# Substitutions in an antibody Fv against Mini-ribonuclease 3

Mini-ribonuclease 3 is a small RNA-processing enzyme from Bacillota. The site considered here was a largely helical surface with both charged and hydrophobic side chains.

Target sequence: MFFKDLHIKDIADIPVLSLAYIGDAVYDLYVREHLLAKGCFKPTDLHKMAVVYVNAKGQKQSLMKIMDILTEKELNCVQRGRNAKPRSKPKNADAADYSYATALEALVGYLYINKEYERLDYLLGIMLDI

Starting Fv: VH: QVQLLESGAVLARPGTSVKISCKASGFTGRHYYSHWVKQRPGQGLEWIGGNDVGRGTTMYDPKFQGRVTITADTSTSTVFMELSSLRSEDTAVYYCARGYKGIMLYWGQGTLVTVSS VL: DIQMTQSPSSLSASVGDRVTITCKASQDIFIFVSWYQQKPEKAPKSLIYYADNLKDGVPSRFSGSGSGTDYTLTISSLQPEDFATYYCLQHRRLPWTFGGGTKVEIK

Predicted structure:
Amino acid sequence: MFFKDLHIKDIADIPVLSLAYIGDAVYDLYVREHLLAKGCFKPTDLHKMAVVYVNAKGQKQSLMKIMDILTEKELNCVQRGRNAKPRSKPKNADAADYSYATALEALVGYLYINKEYERLDYLLGIMLDI
Amino acid sequence: QVQLLESGAVLARPGTSVKISCKASGFTGRHYYSHWVKQRPGQGLEWIGGNDVGRGTTMYDPKFQGRVTITADTSTSTVFMELSSLRSEDTAVYYCARGYKGIMLYWGQGTLVTVSS
Amino acid sequence: DIQMTQSPSSLSASVGDRVTITCKASQDIFIFVSWYQQKPEKAPKSLIYYADNLKDGVPSRFSGSGSGTDYTLTISSLQPEDFATYYCLQHRRLPWTFGGGTKVEIK
Repeated sequence: MFFKDLHIKDIADIPVLSLAYIGDAVYDLYVREHLLAKGCFKPTDLHKMAVVYVNAKGQKQSLMKIMDILTEKELNCVQRGRNAKPRSKPKNADAADYSYATALEALVGYLYINKEYERLDYLLGIMLDI
Repeated sequence: QVQLLESGAVLARPGTSVKISCKASGFTGRHYYSHWVKQRPGQGLEWIGGNDVGRGTTMYDPKFQGRVTITADTSTSTVFMELSSLRSEDTAVYYCARGYKGIMLYWGQGTLVTVSS
Repeated sequence: DIQMTQSPSSLSASVGDRVTITCKASQDIFIFVSWYQQKPEKAPKSLIYYADNLKDGVPSRFSGSGSGTDYTLTISSLQPEDFATYYCLQHRRLPWTFGGGTKVEIK
């Protein structure tokens, strides 16, 4: 962990979209490390492969793989993320994908901020095992 | 393609028991949820219970608790439902289903159980 | 127990019509709703899971939507093969409970 001495006060007050903002970075980092571990070293190939996972559709698909194993606290986080209304959300068929992508990112951010690293690694392992 | 095959129709007397089997073919998962669903003639669908086969946890609707036993044999990919103390209102088609928790992706053909005196 | 009130109980429609079927839960079920189609004397088939996810192989004219307590199955352009009874199921809280069903008849 880069910031193991960093302490965030009042974690319960963090808005769900802020959790999603953090979770976006954490998820992207985990995906890129996973691809490097598989031998995807060229930057253009790394980018192309990562986009499959980190776009809204890929994130929705990943979330669906873990829905039935989430705790009530984790489900509440997912629900808060899905119900959040970001201003840049598209108004087409992709709107549902964005809502679930935000939900996944909120869950990842939640677990990361609460230092639930073993749980996060477990869930990410399931989501990325294609 | 996944197929679920249930055991054949049953004629039973009140007070006896019935055990229905549900065997999967084309299914390779060792971790899944099984479900049993009742449908009386001309009526809707009613969930009876299910089994989280991976964890060995069984769930029942309280209306059937004590009369229904759901088991699995993972070596044969077969799930069983036993219903005891049969009554006339147990006359129905009994479907097995498999999928995720509360999600029934694959269904058996149904087993007609007729309870008559 | 969560009650699922499905409406209408039956409807008649013409080929090409847009058909809407609703399920209302007695309490918040989030996205824990699935939809099933059952033709006479046949086993049900899965259409939609987690409220709006179309099962592979299901025609794109079927869609699901909803949140909280209110959920909808829509058939955008009814086809002759869509004559069937449709059921919702909540799976948020045990016991899982089905709606009463909606019989769709083709005029």

All structures and outcomes came from computational prediction, and none was measured in a laboratory. Numbering runs sequentially along each chain. Each step was made on, and compared with, the baseline, meaning the best design up to that point.

## The heavy-chain loops and the surface around target Asp68

Step 1 was heavy-chain Y100W, in CDR-H3, where the tyrosine only grazed target Asp68. The predicted gain was large, and this design became the baseline. Trp100 packed against target Met64 and Lys65, probably because its broad ring suited their long aliphatic portions. The pose also shifted, which may have contributed: heavy-chain Arg30 and His31 reached target Asp129 and Ile126, respectively, while light-chain Asp28 lost target Gln79 and light-chain Phe30 lost target Val78 and Arg82.

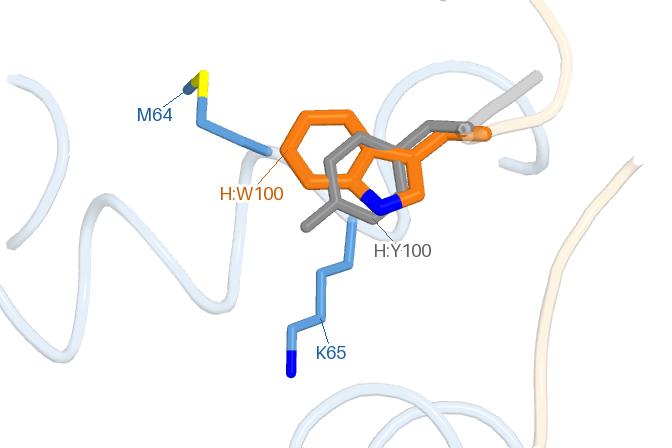
Heavy-chain Y100W near target Met64 and Lys65, with the old binder overlaid on the new pose (old side chain gray, new orange, target residues blue). These views use one predicted model apiece and draw its polar contacts as dashes; some don't hold up in repeat predictions, and the text doesn't count them.

In step 2, light-chain H91R replaced a CDR-L3 histidine that hydrogen-bonded to target Asp68. The predicted effect was strongly negative. No reliable pose emerged, suggesting that arginine was too long for this space despite its complementary charge.

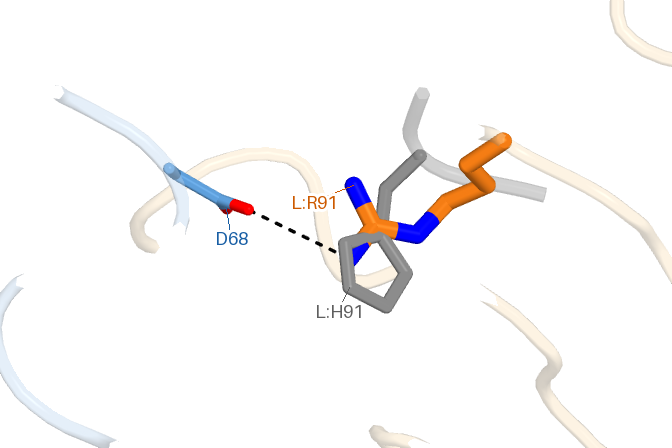
Light-chain H91R beside target Asp68.

Step 3 introduced heavy-chain R30K in CDR-H1, where arginine lay against target Asp129 and bonded to it through its own backbone. A predicted loss followed. Lysine kept the packing but not the hydrogen bond, and heavy-chain Lys101 left target Ile69. Charge alone apparently did not hold the loop in the same position.

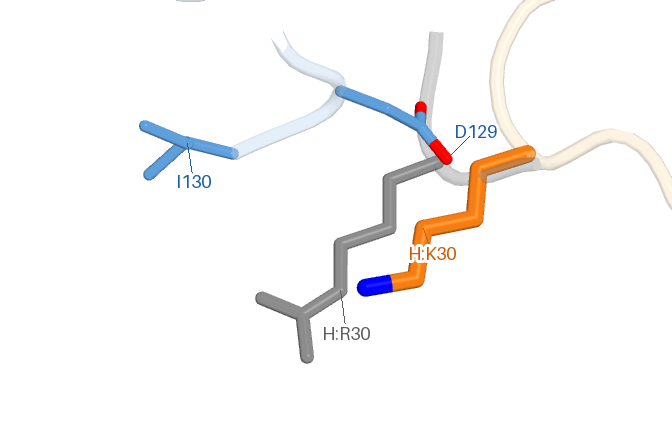
Heavy-chain R30K with target Asp129 and Ile130.

Heavy-chain G102R, step 4, altered a CDR-H3 glycine whose backbone hydrogen-bonded to target Asp68. The predicted loss was large. The complex could not be modelled with confidence, perhaps because a side chain obstructed this close approach.

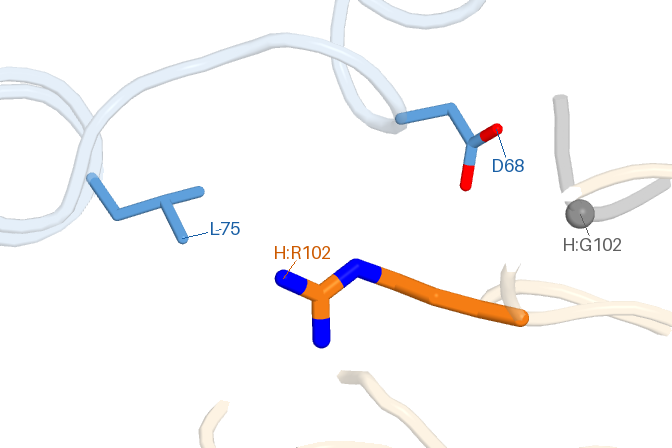
Heavy-chain G102R near target Asp68 and Leu75.

## The light-chain loops and the CDR-H3 flank

Step 5, light-chain D52E, lengthened a CDR-L2 residue that formed a salt bridge with target Arg82. The predicted effect was positive, and the substitution was carried forward. Glu52 preserved the bridge and added a hydrogen bond to target Tyr100. The extra methylene probably let the carboxylate reach both partners.

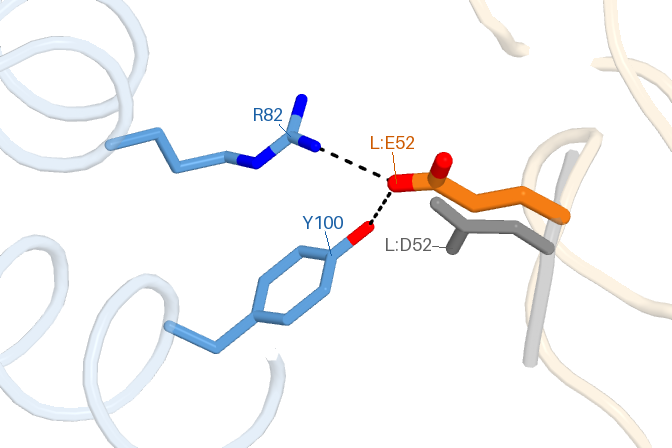
Light-chain D52E with target Arg82 and Tyr100.

Step 6 tested light-chain Y50E in the same loop. The tyrosine packed against target Met64, Met67 and Asp68, and hydrogen-bonded to Asp68 and the Met64 backbone. The substitution brought a large predicted loss, leaving no dependable pose. Removing the ring and placing a negative charge near target Asp68 were both likely costs.

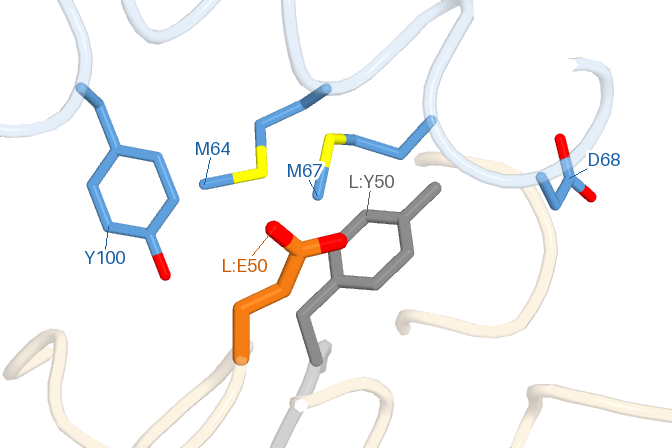
Light-chain Y50E among target Met64, Met67, Asp68 and Tyr100.

Heavy-chain I103Q, in step 7, changed a CDR-H3 isoleucine that made only marginal contact with target Asp68. Its predicted effect was sharply negative, and the binder's placement became uncertain. So faint a contact did not explain this; the nonpolar side chain may have supported the loop itself.

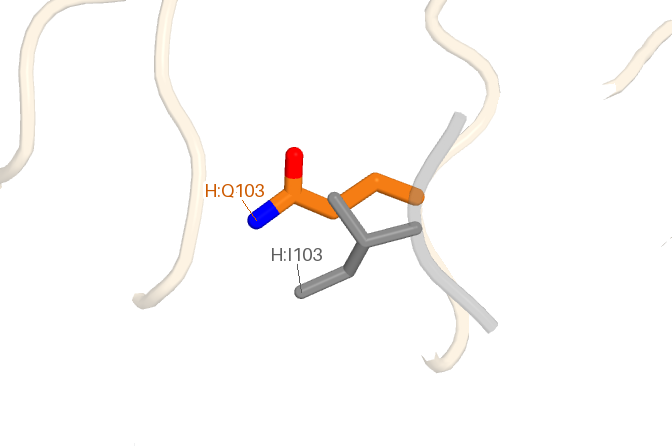
Heavy-chain I103Q, with no target residue close enough to be drawn.

In step 8, light-chain F30Y added a hydroxyl to a CDR-L1 ring resting on target Leu75 and Gln79. It yielded a predicted gain and joined the baseline. Tyr30 retained that packing and hydrogen-bonded to target Arg82, while light-chain Arg93 gained a salt bridge with target Glu72. The hydroxyl seemed to suit the polar edge of this patch.

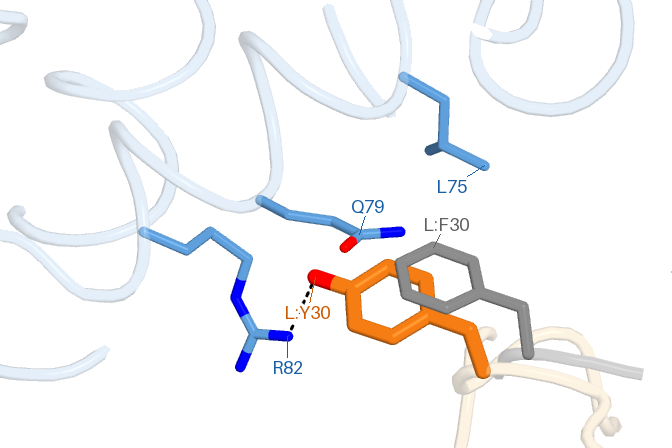
Light-chain F30Y with target Leu75, Gln79 and Arg82.

## Residues facing target Met67, Ile69 and Glu72

Step 9 was heavy-chain Y33I, at a CDR-H1 tyrosine that just brushed target Ile69. A large loss was predicted. Isoleucine made no lasting target contact, and the bridge from light-chain Arg93 to target Glu72 disappeared. The ring may have braced neighbouring loops, since its direct contact was too slight to account for the result.

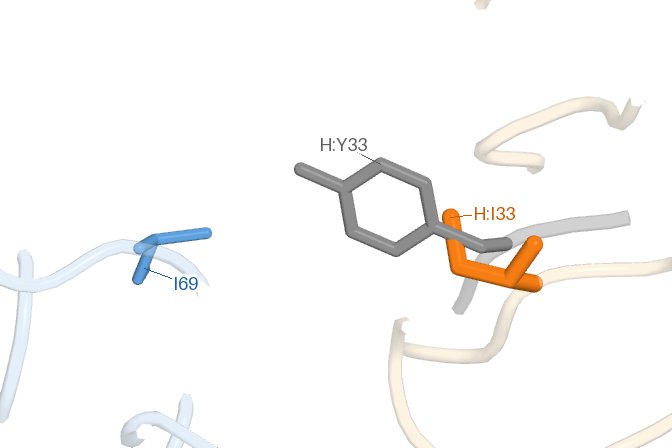
Heavy-chain Y33I near target Ile69.

Step 10, light-chain I31L, moved the branch point of a CDR-L1 side chain packed against target Met67 and Tyr100. The predicted effect was strongly negative, with no credible pose. Because the two residues are isomers, shape probably mattered more than hydrophobicity alone.

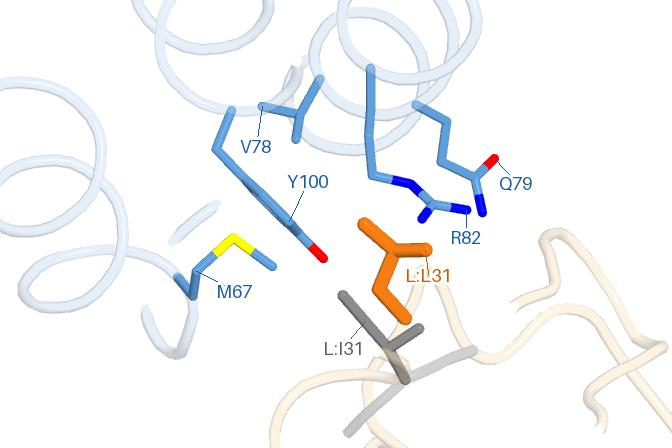
Light-chain I31L with target Met67, Val78, Gln79, Arg82 and Tyr100.

Light-chain R92A, step 11, removed a CDR-L3 arginine that was salt-bridged to target Glu72. The outcome was a predicted loss. Alanine had no stable target contact, light-chain Arg93 also lost its bridge, and heavy-chain Arg30 stopped packing against target Asp129. The paired arginines may have anchored this edge together.

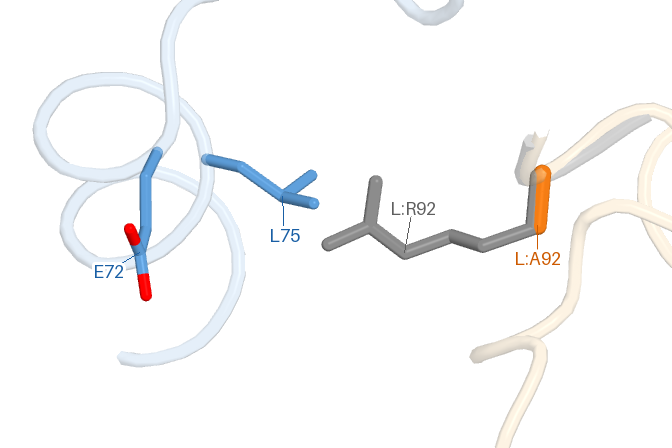
Light-chain R92A near target Glu72 and Leu75.

## CDR-H3 and the neighbouring CDR-H1

Step 12 made heavy-chain W100Q, replacing the ring that covered target Met64 and Lys65. The predicted effect was about neutral, and tryptophan was retained. Glutamine packed against Lys65 and hydrogen-bonded to the backbone of both target residues, plausibly compensating for the lost ring. Other contacts were traded: heavy-chain His31, for example, bonded to the backbone of target Gly125 instead of to Asp129.

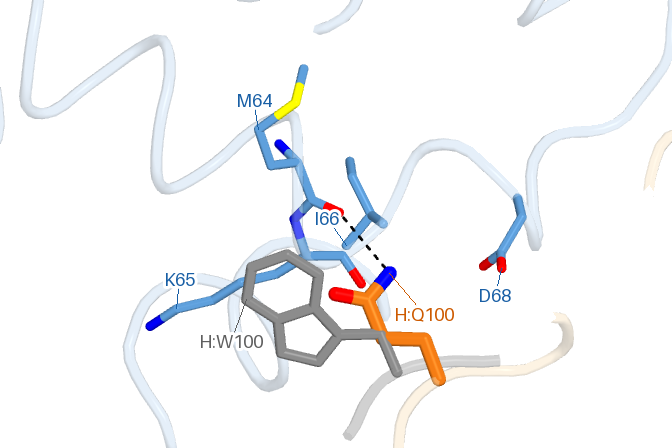
Heavy-chain W100Q with target Met64, Lys65, Ile66 and Asp68.

In step 13, heavy-chain G102D revisited the glycine whose backbone bonded to target Asp68. It caused a large predicted loss and gave no trustworthy pose. Repulsion may have contributed, but arginine had failed similarly, pointing to limited room or a backbone conformation that needed glycine.

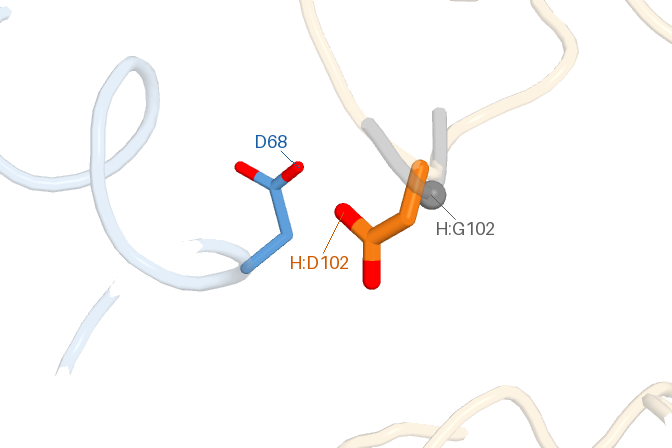
Heavy-chain G102D beside target Asp68.

Heavy-chain W100V, step 14, put a small branched residue in place of the tryptophan on target Met64 and Lys65. The predicted effect was heavily negative. Valine touched only Lys65. The position appeared to favor engaging Met64 as well, which tryptophan and glutamine did but valine and the original tyrosine did not.

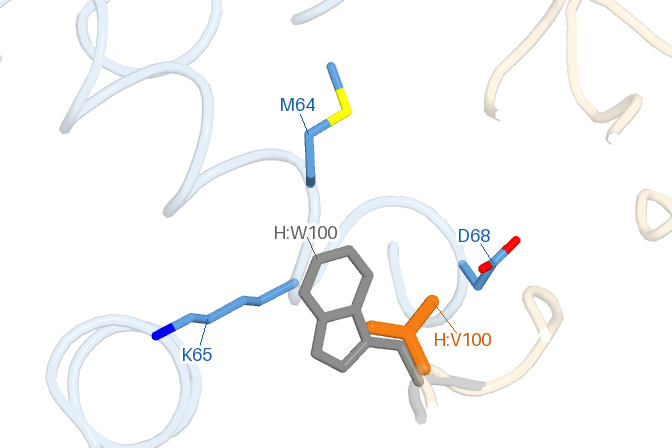
Heavy-chain W100V with target Met64, Lys65 and Asp68.

Step 15 introduced heavy-chain I103F at the isoleucine bordering target Asp68. The prediction was essentially unchanged, and the baseline stood. Phenylalanine made no persistent target contact. Its tolerance, unlike that of glutamine, supported a hydrophobic role within the antibody.

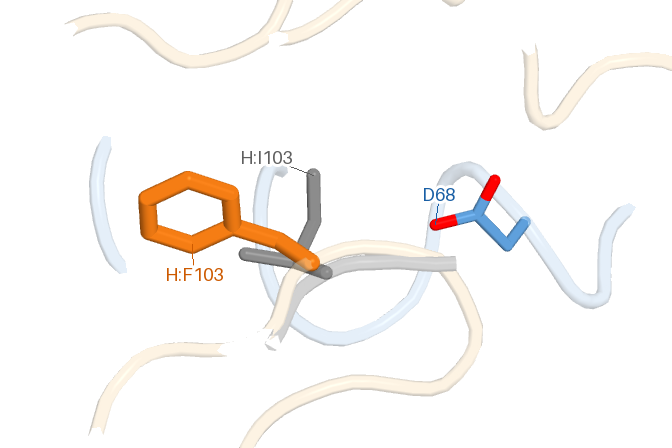
Heavy-chain I103F near target Asp68.

Step 16, heavy-chain Y33T, replaced the tyrosine that lightly touched target Ile69. The predicted loss was large. Threonine, like isoleucine, held no consistent target contact, suggesting that neither a hydroxyl nor a small nonpolar group could stand in for the ring.

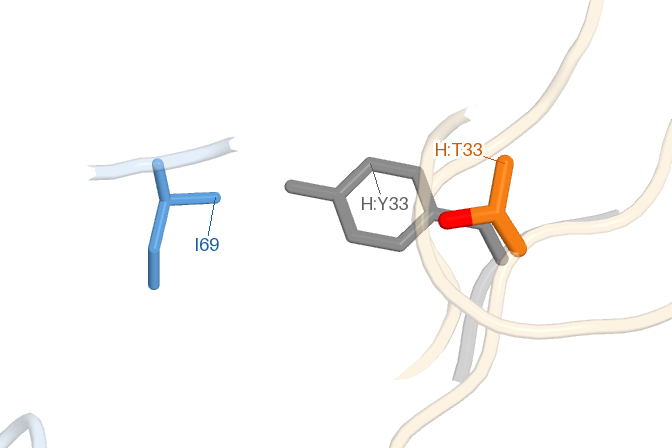
Heavy-chain Y33T near target Ile69.

## The resulting interface

The best design, from step 8, combined heavy-chain Y100W with light-chain F30Y/D52E. It showed a large predicted gain over the start, and its interface was modelled with confidence.

Final Fv: VH: QVQLLESGAVLARPGTSVKISCKASGFTGRHYYSHWVKQRPGQGLEWIGGNDVGRGTTMYDPKFQGRVTITADTSTSTVFMELSSLRSEDTAVYYCARGWKGIMLYWGQGTLVTVSS VL: DIQMTQSPSSLSASVGDRVTITCKASQDIYIFVSWYQQKPEKAPKSLIYYAENLKDGVPSRFSGSGSGTDYTLTISSLQPEDFATYYCLQHRRLPWTFGGGTKVEIK

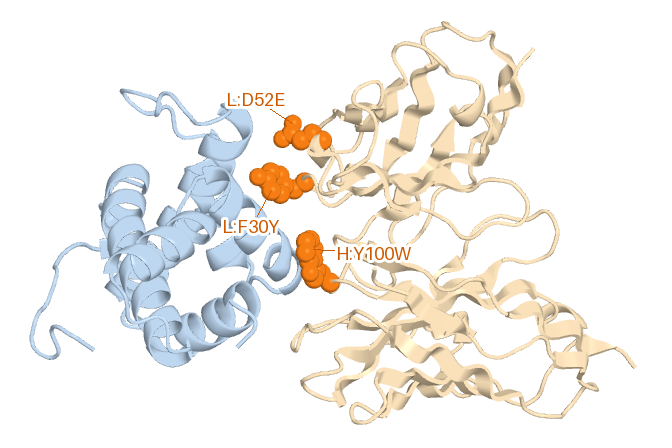
The whole final complex, with the target pale blue, the binder pale orange and side chains that differ from the start as orange spheres.

The predictions favored covering target Met64 and Lys65 with heavy-chain Trp100, with glutamine a comparable alternative, and packing light-chain Ile31 and Tyr50 against target Met67. Target Asp68 was best met by hydrogen bonds from light-chain Tyr50 and His91 and the backbone of heavy-chain Gly102. Around this centre, the favored arrangement placed light-chain Glu52 and Tyr30 at target Arg82, light-chain Arg92 and Arg93 at target Glu72, and heavy-chain Arg30 at target Asp129.

Despite little target contact, heavy-chain position 33 favored tyrosine and position 103 a hydrophobic residue. The predictions argued against introducing either charge close to target Asp68, replacing heavy-chain residues 33 or 100 with small branched side chains, and assuming that leucine could replace isoleucine, or lysine arginine, without cost.